# Design review: an antibody Fv against a bacterial DUF4258 domain-containing protein

Target sequence: MQIVWTKHAQERQQQWEERLRITREEVEAALTNPQQIIVEDDVLVAQIKRGNGLLRVPFVEIGKTRRILTLYWTNQVKRYWQENTDES

Starting Fv: VH: QVQLVQSGAEVKKPGASVKVSCKASGYTFTKYYMHWVRQAPGQGLEWMGYIEAESGDTNYHQNFKDRVTMTRDTSISTAYMELSRLRSDDTAVYYCARGNYGYPLDFGFSPWGQGTTVTVSS VL: DIVMSQSPSSLSASVGDRVTITCKSSQSLYDDGIDMNLLAWYQQKPGKSPKLLIYWAIFRVSGVPDRFSGSGSGTDFTLTISSLQPEDFATYYCQQYYSGYTFGQGTKLEIK

This is the structural model for those sequences.
């Protein structure tokens, strides 16, 4: 699997590195070993728990390549984390 | 299932106004844009504008800027489009359509409402 | 506004044919921030609302049959149906969302 950073995603990673020390390596690890991959409006979001929130990495797959569109950290765990439950 | 359900057909006289509603379900209404697109009989699709559901901020195409008002009520997940000073060439099907979050997660419009036929005749 | 021109305006084909529809924009739709072209394709069946098929010129929406594919970049784009089915009778629209929102005039596809 190859990872490609969009120009936009590189800029967002630098911003998050300054704010929360989210490194380029962490973002790539989230893509190679995600805790969850969520489908949102035909894009994939790799997400991992980080501190009291989530690191979320929207990406698309093109062949064997995962192209990072953006990334962000959020404390809204309940909003985005999928619980495996059969109850509706 | 993400769904947009529009209000029913309207028959209007020239000079009147029409207000079309679009009720959203199955997603977080305030995270998306709502677009309005019309289609005259036998014609193509014409973008009219959008509203940002969270802020209420609007962006209207220049052709409609003076006659269209787009609003929403976040408590009932509903968007509205009002077109004033109607004329016969405003006869069309009016669609609401959900736009994504905005840049960079902009994937065109999905889903669309079922359409609302507005007929303007004397 | 960015002008979108579709070709042909209408087309008749048989079940099983390979069909191509083209769309040309008056300016480039390429966005260097995400390395994508900001173009969508829609299908509209008579009496129905449009349905999104393709976004970013080449990405098929989930649930859309793989016989539909998009290609092209910059100003020139193509929708291809690799093996036409009876349910593909419809009008097809391209749409730019690079600067504002503009639809092509549509291509009506009729099945022989």
């Amino acid at each position: 699997m190859q990872i490609v950073w969009t120009k936009h995603a590189q800029e967002r990673q630098q911003q998050w590195e300054e704010r929360l020390r989210i490194t380029r390596e962490e973002v790539e690890a989230a893509l190679t070993n995600p805790q969850q991959i969520i489908v949102e409006d035909d894009v994939l979001v790799a997400q991992i728990k980080r501190g009291n929130g989530l690191l979320r990495v929207p990406f698309v797959e093109i062949g064997k390549t995962r192209r990072i569109l953006t990334l962000y950290w959020t404390n809204q765990v309940k909003r985005y984390w999928q619980e495996n439950t059969d109850e509706s | 299932q993400v769904q947009l359900v529009q209000s029913g057909a309207e028959v209007k006289k020239p000079g009147a106004s029409v207000k079309v509603s679009c009720k959203a379900s199955g997603y977080t209404f305030t995270k998306y844009y709502m677009h309005w697109v019309r289609q005259a009989p036998g014609q193509g699709l014409e973008w009219m504008g959008y509203i940002e559901a969270e802020s209420g901020d609007t962006n209207y195409h220049q052709n409609f800027k003076d006659r269209v008002t787009m609003t929403r009520d976040t408590s009932i997940s509903t968007a509205y489009m009002e077109l004033s000073r109607l004329r016969s060439d405003d006869t069309a099907v009016y669609y609401c359509a959900r736009g994504n979050y905005g840049y960079p997660l902009d994937f065109g419009f999905s889903p669309w409402g079922q359409g609302t036929t507005v007929t303007v005749s004397s | 506004d960015i002008v979108m021109s579709q070709s042909p305006s209408s087309l008749s084909a048989s079940v099983g044919d390979r069909v191509t529809i083209t769309c040309k924009s008056s300016q480039s739709l390429y966005d260097d921030g995400i390395d994508m072209n900001l173009l969508a394709w829609y299908q509209q069946k008579p009496g129905k609302s449009p349905k999104l098929l393709i976004y970013w010129a080449i990405f098929r929406v989930s649930g859309v049959p793989d016989r539909f594919s998009g290609s092209g970049s910059g100003t020139d784009f193509t929708l291809t149906i690799s093996s036409l089915q009876p349910e593909d009778f419809a009008t097809y629209y391209c749409q730019q969302y690079y600067s504002g929102y503009t639809f092509g005039q549509g291509t009506k596809l009729e099945i022989k």

The site on this DUF4258 protein includes an acidic stretch (Glu40, Asp41, Asp42), a hydrophobic patch (Val43, Pro58, Val60, Ile62, Leu69), the helical residues Lys7 and His8, and the basic Arg67 and Arg79. Binder residues are marked VH or VL, and unmarked residues belong to the target. Numbering is sequential along each chain.

All structures and outcomes here are computed rather than measured. Each variant is compared with its parent, the best design at that point.

## 1. VL p.Gly33Glu

The VL p.Gly33Glu variant is a weaker predicted binder than the parent. In CDR-L1, VL Gly33 makes backbone-to-backbone hydrogen bonds with Lys7 and His8. The glutamate variant cannot be placed reliably, perhaps because so close an approach leaves little room for a side chain.

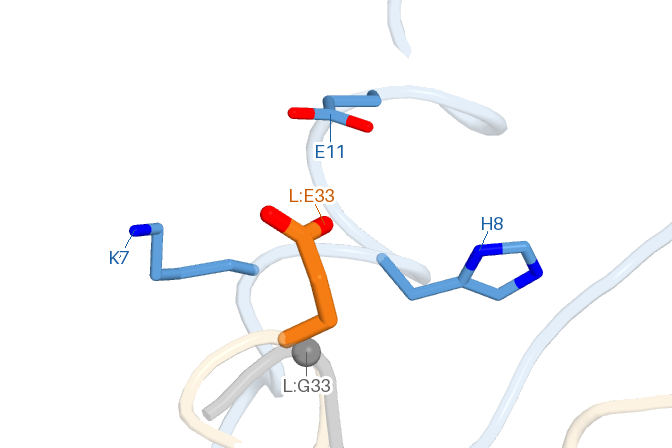
VL p.Gly33Glu near Lys7, His8 and Glu11, with the old side chain gray, the new one orange and target residues blue. These views use one predicted model apiece and draw its polar contacts as dashes; the description keeps to bonds found in a majority of the models.

## 2. VL p.Asp35Asn and VL p.Val61Trp

When VL p.Asp35Asn and VL p.Val61Trp are introduced, the modelled complex is weaker. In the parent, VL Asp35 forms a salt bridge with Arg67, and VL Val61 rests against Asp42. The variant's pose is uncertain, and the lost charge, the added bulk or both could be responsible.

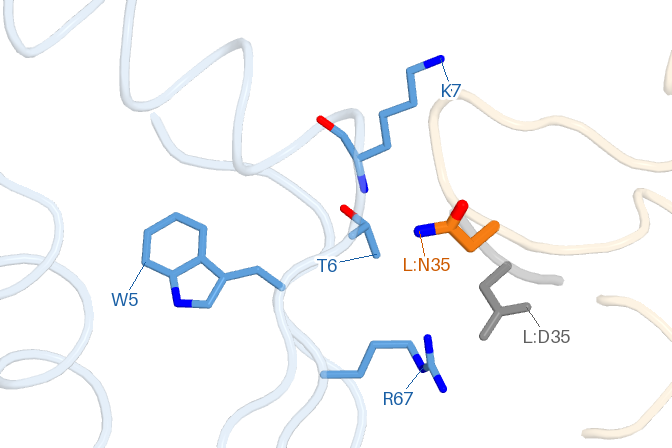
VL p.Asp35Asn near Thr6, Lys7 and Arg67.

## 3. VL p.Asp32Tyr

Carrying VL p.Asp32Tyr, the binder is expected to attach less firmly. VL Asp32 only grazes Lys7, and the variant has no dependable pose, so contacts explain little. A negative charge near that lysine may be useful.

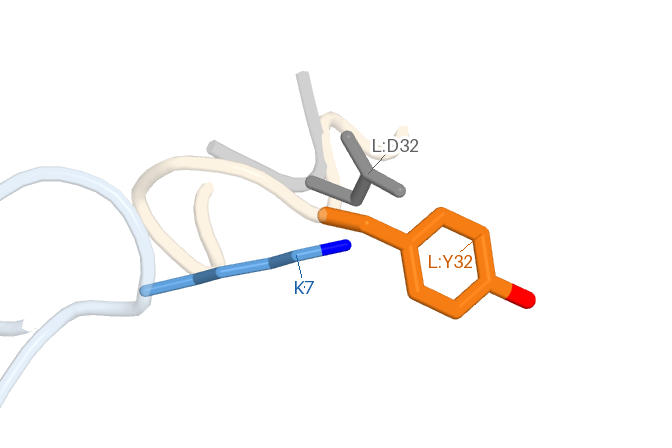
VL p.Asp32Tyr near Lys7.

## 4. VL p.Phe59Tyr

With VL p.Phe59Tyr in place, predicted binding stays about level, and the parent stands. The CDR-L2 phenylalanine lies against Val60 and Ile62. Tyrosine keeps only the Ile62 contact, and VL Asp35 loses its backbone hydrogen bond to Arg67. Either aromatic ring appears adequate on this hydrophobic strand.

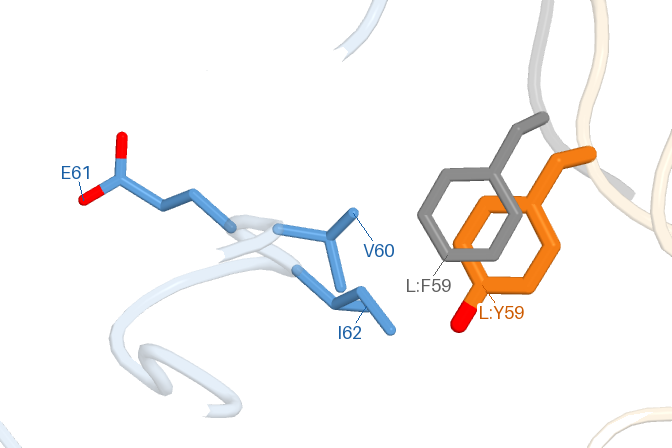
VL p.Phe59Tyr beside Val60, Glu61 and Ile62.

## 5. VL p.Asp35Glu

My read on VL p.Asp35Glu is probably no real difference in predicted affinity, so aspartate stays. Glutamate gives up the packing and backbone hydrogen bond with Arg67, but keeps the salt bridge and bonds to the backbone of Lys7. The conserved charge plausibly makes the extra length tolerable.

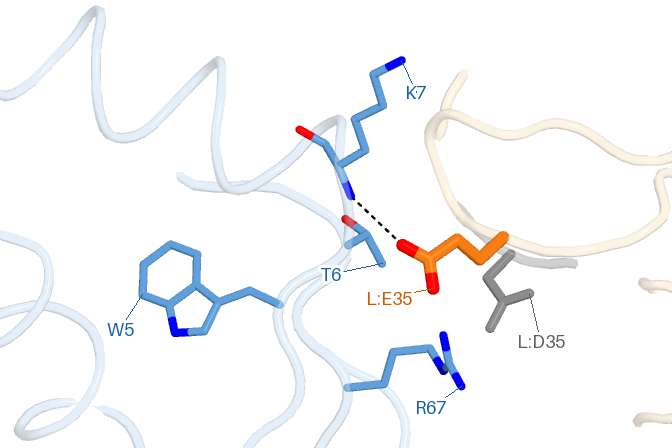
VL p.Asp35Glu near Thr6, Lys7 and Arg67.

## 6. VH p.Pro104Asn

The VH p.Pro104Asn variant is predicted to bind more weakly than the parent. VH Pro104 nestles against His8 and Thr70, whereas asparagine yields no trustworthy placement. Proline may both stiffen CDR-H3 and supply a compact nonpolar surface.

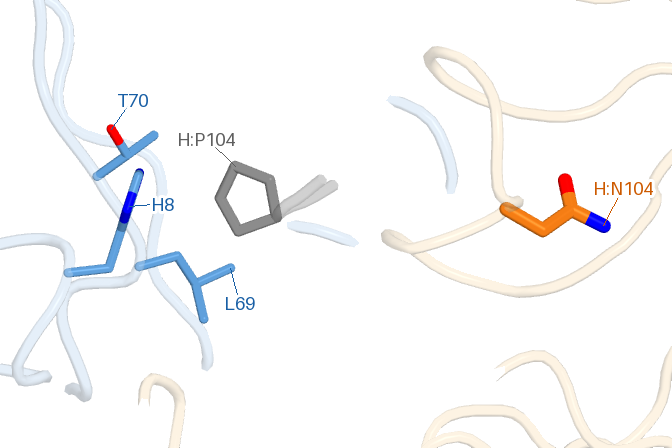
VH p.Pro104Asn, laid onto the parent's pose, near His8, Leu69 and Thr70.

## 7. VL p.Val61Lys

When VL p.Val61Lys is introduced, the modelled complex is tighter, and this variant becomes the parent. Lysine preserves valine's packing against Asp42 and adds a salt bridge to it, a likely benefit of placing positive charge beside an acidic loop. Elsewhere, VH Lys31 trades its proximity to the like-charged Arg79 for a salt bridge with Glu40.

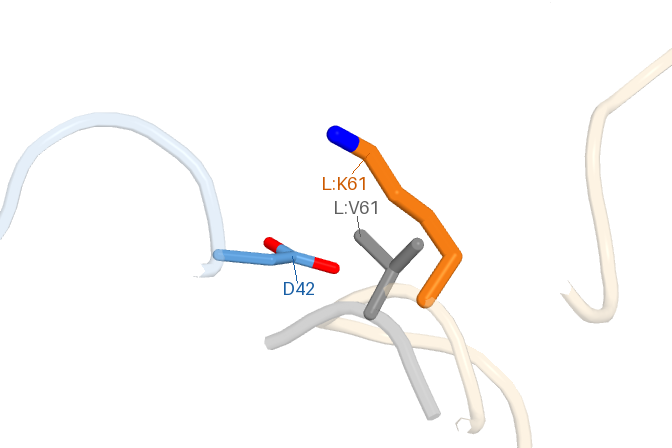
VL p.Val61Lys beside Asp42.

## 8. VH p.Tyr103Leu and VH p.Pro104Ala

Carrying VH p.Tyr103Leu and VH p.Pro104Ala, the binder is expected to attach far less firmly. Both original residues press against His8, and the proline also meets Leu69 and Thr70. No reliable pose emerges. Removing both rings probably disrupts this packing, though neither edit's share is known.

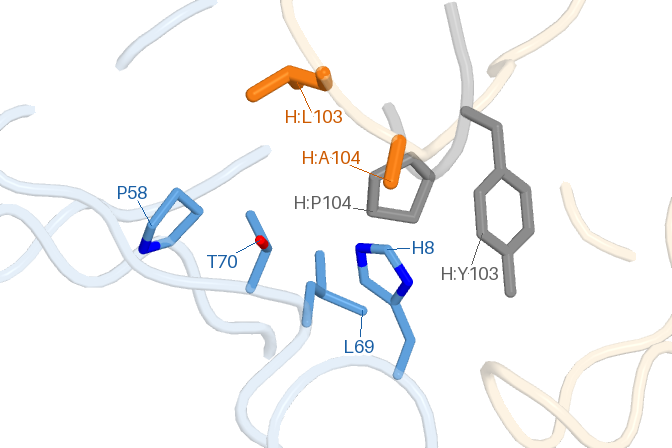
VH p.Tyr103Leu and VH p.Pro104Ala, laid onto the parent's pose, near His8, Pro58, Leu69 and Thr70.

## 9. VL p.Asp35Trp

With VL p.Asp35Trp in place, predicted binding falls sharply. In this parent, VL Asp35 lies against Arg67 and makes a backbone hydrogen bond to it, while the variant's placement is unresolved. Since glutamate is tolerated, tryptophan may be too bulky, lack a useful charge, or both.

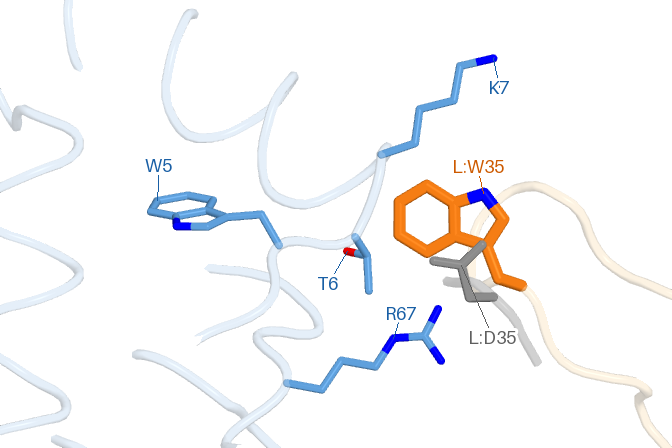
VL p.Asp35Trp near Thr6, Lys7 and Arg67.

## 10. VH p.Lys31Asp and VH p.Tyr101Arg

I read VH p.Lys31Asp with VH p.Tyr101Arg as a gain in predicted affinity, and both are carried forward. The charge reversal in CDR-H1 replaces a salt bridge to Glu40 with one to Arg79. Neither residue at VH 101 makes a steady contact here, and VL Met36 leaves Arg67. The contacts point toward the aspartate, but no variant isolates it.

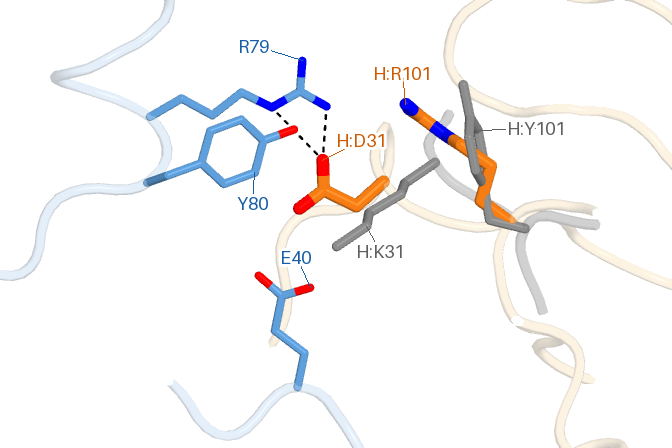
VH p.Lys31Asp and VH p.Tyr101Arg near Glu40, Arg79 and Tyr80.

## 11. VL p.Arg60Lys

The VL p.Arg60Lys variant is much like the parent in predicted binding and is not kept. Arginine just brushes Asp42, and lysine has no consistent partner, suggesting a peripheral position. VL Met36 returns to Arg67, while VH Glu54 loses a salt bridge with Arg79.

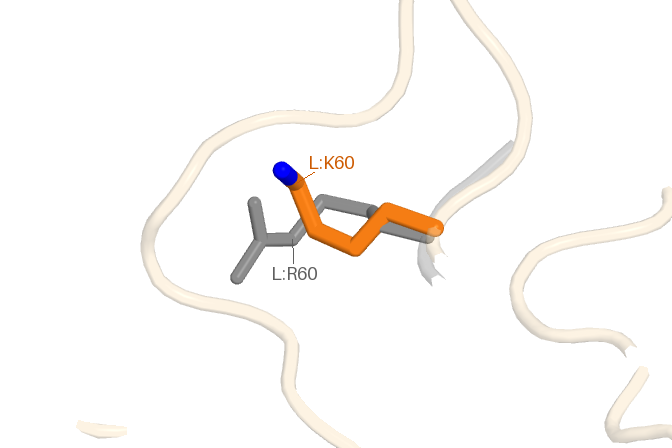
VL p.Arg60Lys, with no target residue close enough to draw.

## 12. VL p.Gly33Tyr and VL p.Lys61Asn

When VL p.Gly33Tyr and VL p.Lys61Asn are introduced, the modelled complex is far weaker. Its pose is uncertain, but tyrosine could crowd the spot where glycine bonds to the backbone of Lys7 and His8, and neutral asparagine cannot replace lysine's salt bridge with Asp42. Both may contribute.

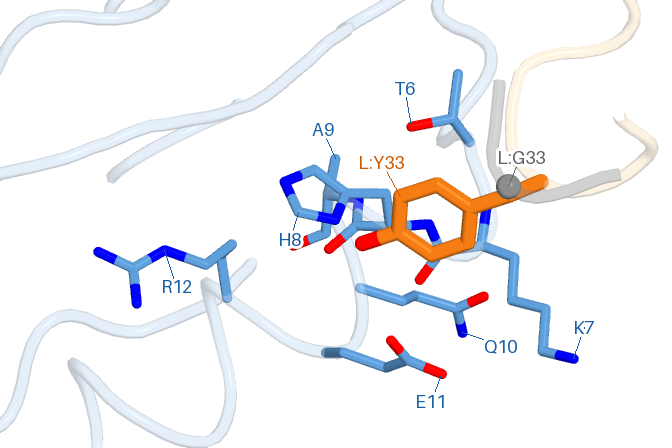
VL p.Gly33Tyr, laid onto the parent's pose, beside Thr6 through Arg12.

## 13. VH p.Phe107Ile

Carrying VH p.Phe107Ile, the binder is expected to attach more firmly, and it becomes the parent. Phenylalanine leans on Val43, whereas isoleucine sits against Asp41. VL Lys61 gains a salt bridge with Asp41 as VH Tyr32 loses its hydrogen bond and packing there. The smaller side chain may let the acidic loop settle nearer the lysine.

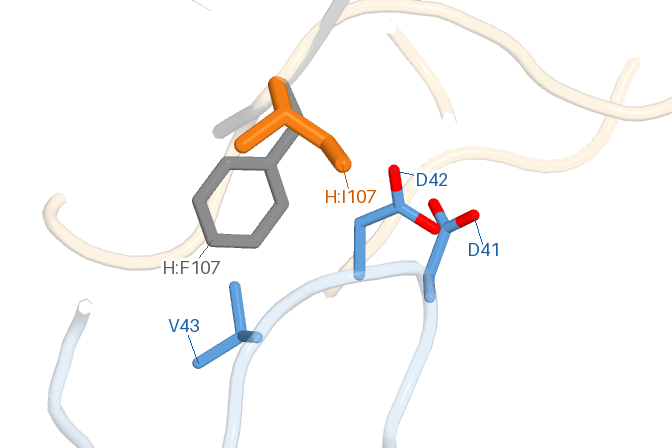
VH p.Phe107Ile beside Asp41, Asp42 and Val43.

## 14. VH p.Tyr103Leu and VH p.Ser110Asn

With VH p.Tyr103Leu and VH p.Ser110Asn in place, predicted binding falls steeply. Tyrosine's packing against His8 and serine's faint contact with Asp41 both disappear, and VL Ile34 loses its hold on Thr6, Arg67 and Leu69. The leucine edit, shared with variant 8, is the likelier cause, although it is never tested alone.

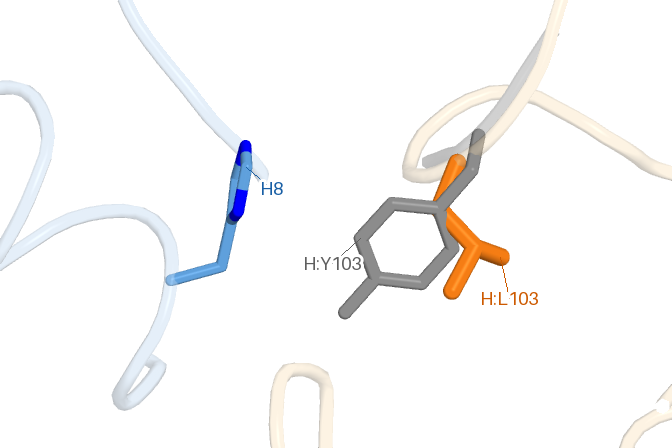
VH p.Tyr103Leu near His8.

## 15. VH p.Arg101Ser

My read on VH p.Arg101Ser is probably no real change in predicted affinity, so arginine remains. In this parent, VH Arg101 forms a salt bridge with Glu40 and a hydrogen bond with Tyr80, but also sits close to Arg56 and Arg79. Serine makes no steady contact, so arginine's attractions and repulsions may roughly cancel.

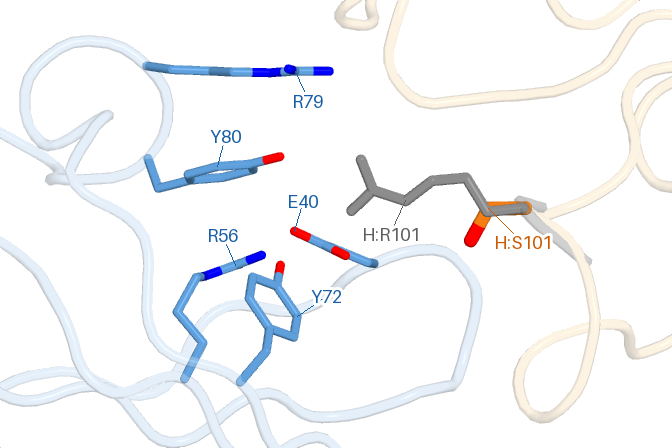
VH p.Arg101Ser near Glu40, Arg56, Arg79 and Tyr80.

## 16. VH p.Arg101Lys and VH p.Leu105Phe

The variant with VH p.Arg101Lys and VH p.Leu105Phe is a weaker predicted binder than the parent. Lysine loses the bonds to Glu40 and Tyr80 yet stays near Arg79. Phenylalanine keeps leucine's Pro58 contact and adds Thr70, while VH Pro104 loses Leu69 and VH Asn100 gains a hydrogen bond to Asp41. Uncompensated repulsion or crowding in CDR-H3 could explain the loss.

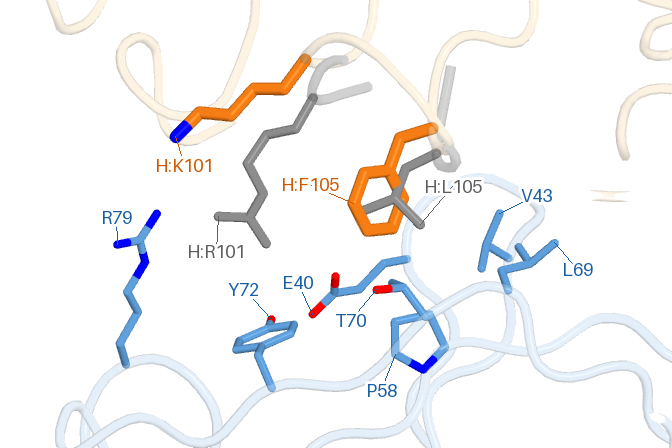
VH p.Arg101Lys and VH p.Leu105Phe near Glu40, Pro58, Leu69, Thr70 and Arg79.

## 17. VL p.Arg60Asn

When VL p.Arg60Asn is introduced, the modelled complex is about as tight as the parent's, and the edit is not kept. Both side chains merely skim Asp42, again suggesting that this position contributes little.

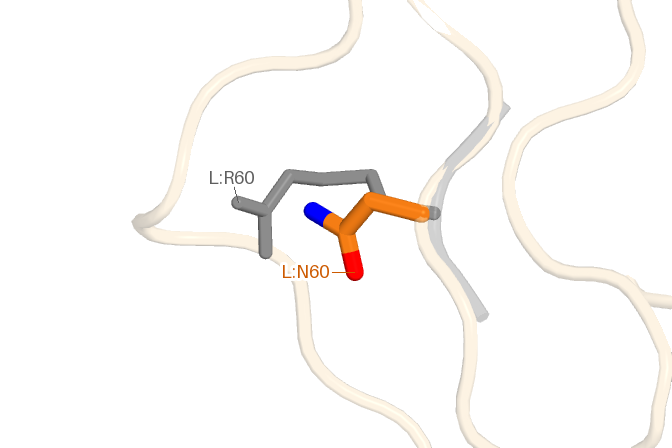
VL p.Arg60Asn, with no target residue near enough to show.

## What the target wants from a binder

The best design is variant 13, which combines VH p.Lys31Asp, VH p.Tyr101Arg, VH p.Phe107Ile and VL p.Val61Lys. It is predicted to bind far better than the start, through a confidently modelled interface.

Final Fv: VH: QVQLVQSGAEVKKPGASVKVSCKASGYTFTDYYMHWVRQAPGQGLEWMGYIEAESGDTNYHQNFKDRVTMTRDTSISTAYMELSRLRSDDTAVYYCARGNRGYPLDIGFSPWGQGTTVTVSS VL: DIVMSQSPSSLSASVGDRVTITCKSSQSLYDDGIDMNLLAWYQQKPGKSPKLLIYWAIFRKSGVPDRFSGSGSGTDFTLTISSLQPEDFATYYCQQYYSGYTFGQGTKLEIK

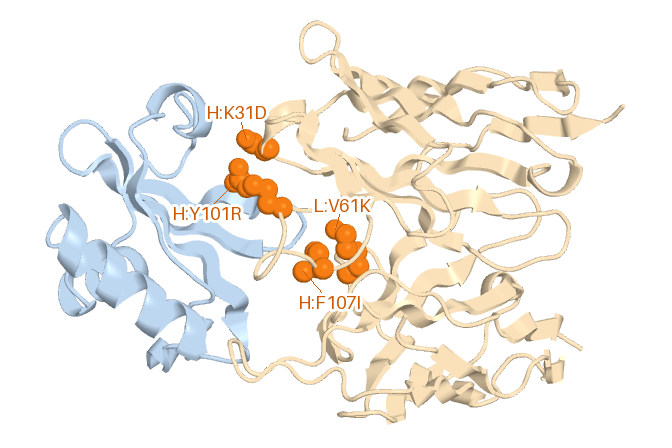
The final complex, with the target pale blue, the binder pale orange and side chains that differ from the start as orange spheres.

The predictions favor charges matched to each part of the site. At the acidic loop, VL Lys61 pairs with Asp41 and Asp42, supported by VH Arg98 and VL Ser62, and isoleucine is preferred to phenylalanine at VH 107. Acids suit the basic regions: VH Asp31 and VH Glu54 at Arg79, VL Asp32 at Lys7, and either acid at VL 35 beside Arg67.

They also favor a close fit around His8, with glycine at VL 33, proline at VH 104 and probably tyrosine at VH 103. VH Leu105, VL Ile34, VL Trp56 and an aromatic ring at VL 59 cover the hydrophobic patch. VL 60 tolerates lysine or asparagine, and VH 101 tolerates serine.

The predictions argue against adding a large side chain at VL 33, replacing the CDR-L1 acids at VL 32 or VL 35 with aromatics, removing the rings at VH 103 and VH 104, and combining VH Lys101 with VH Phe105.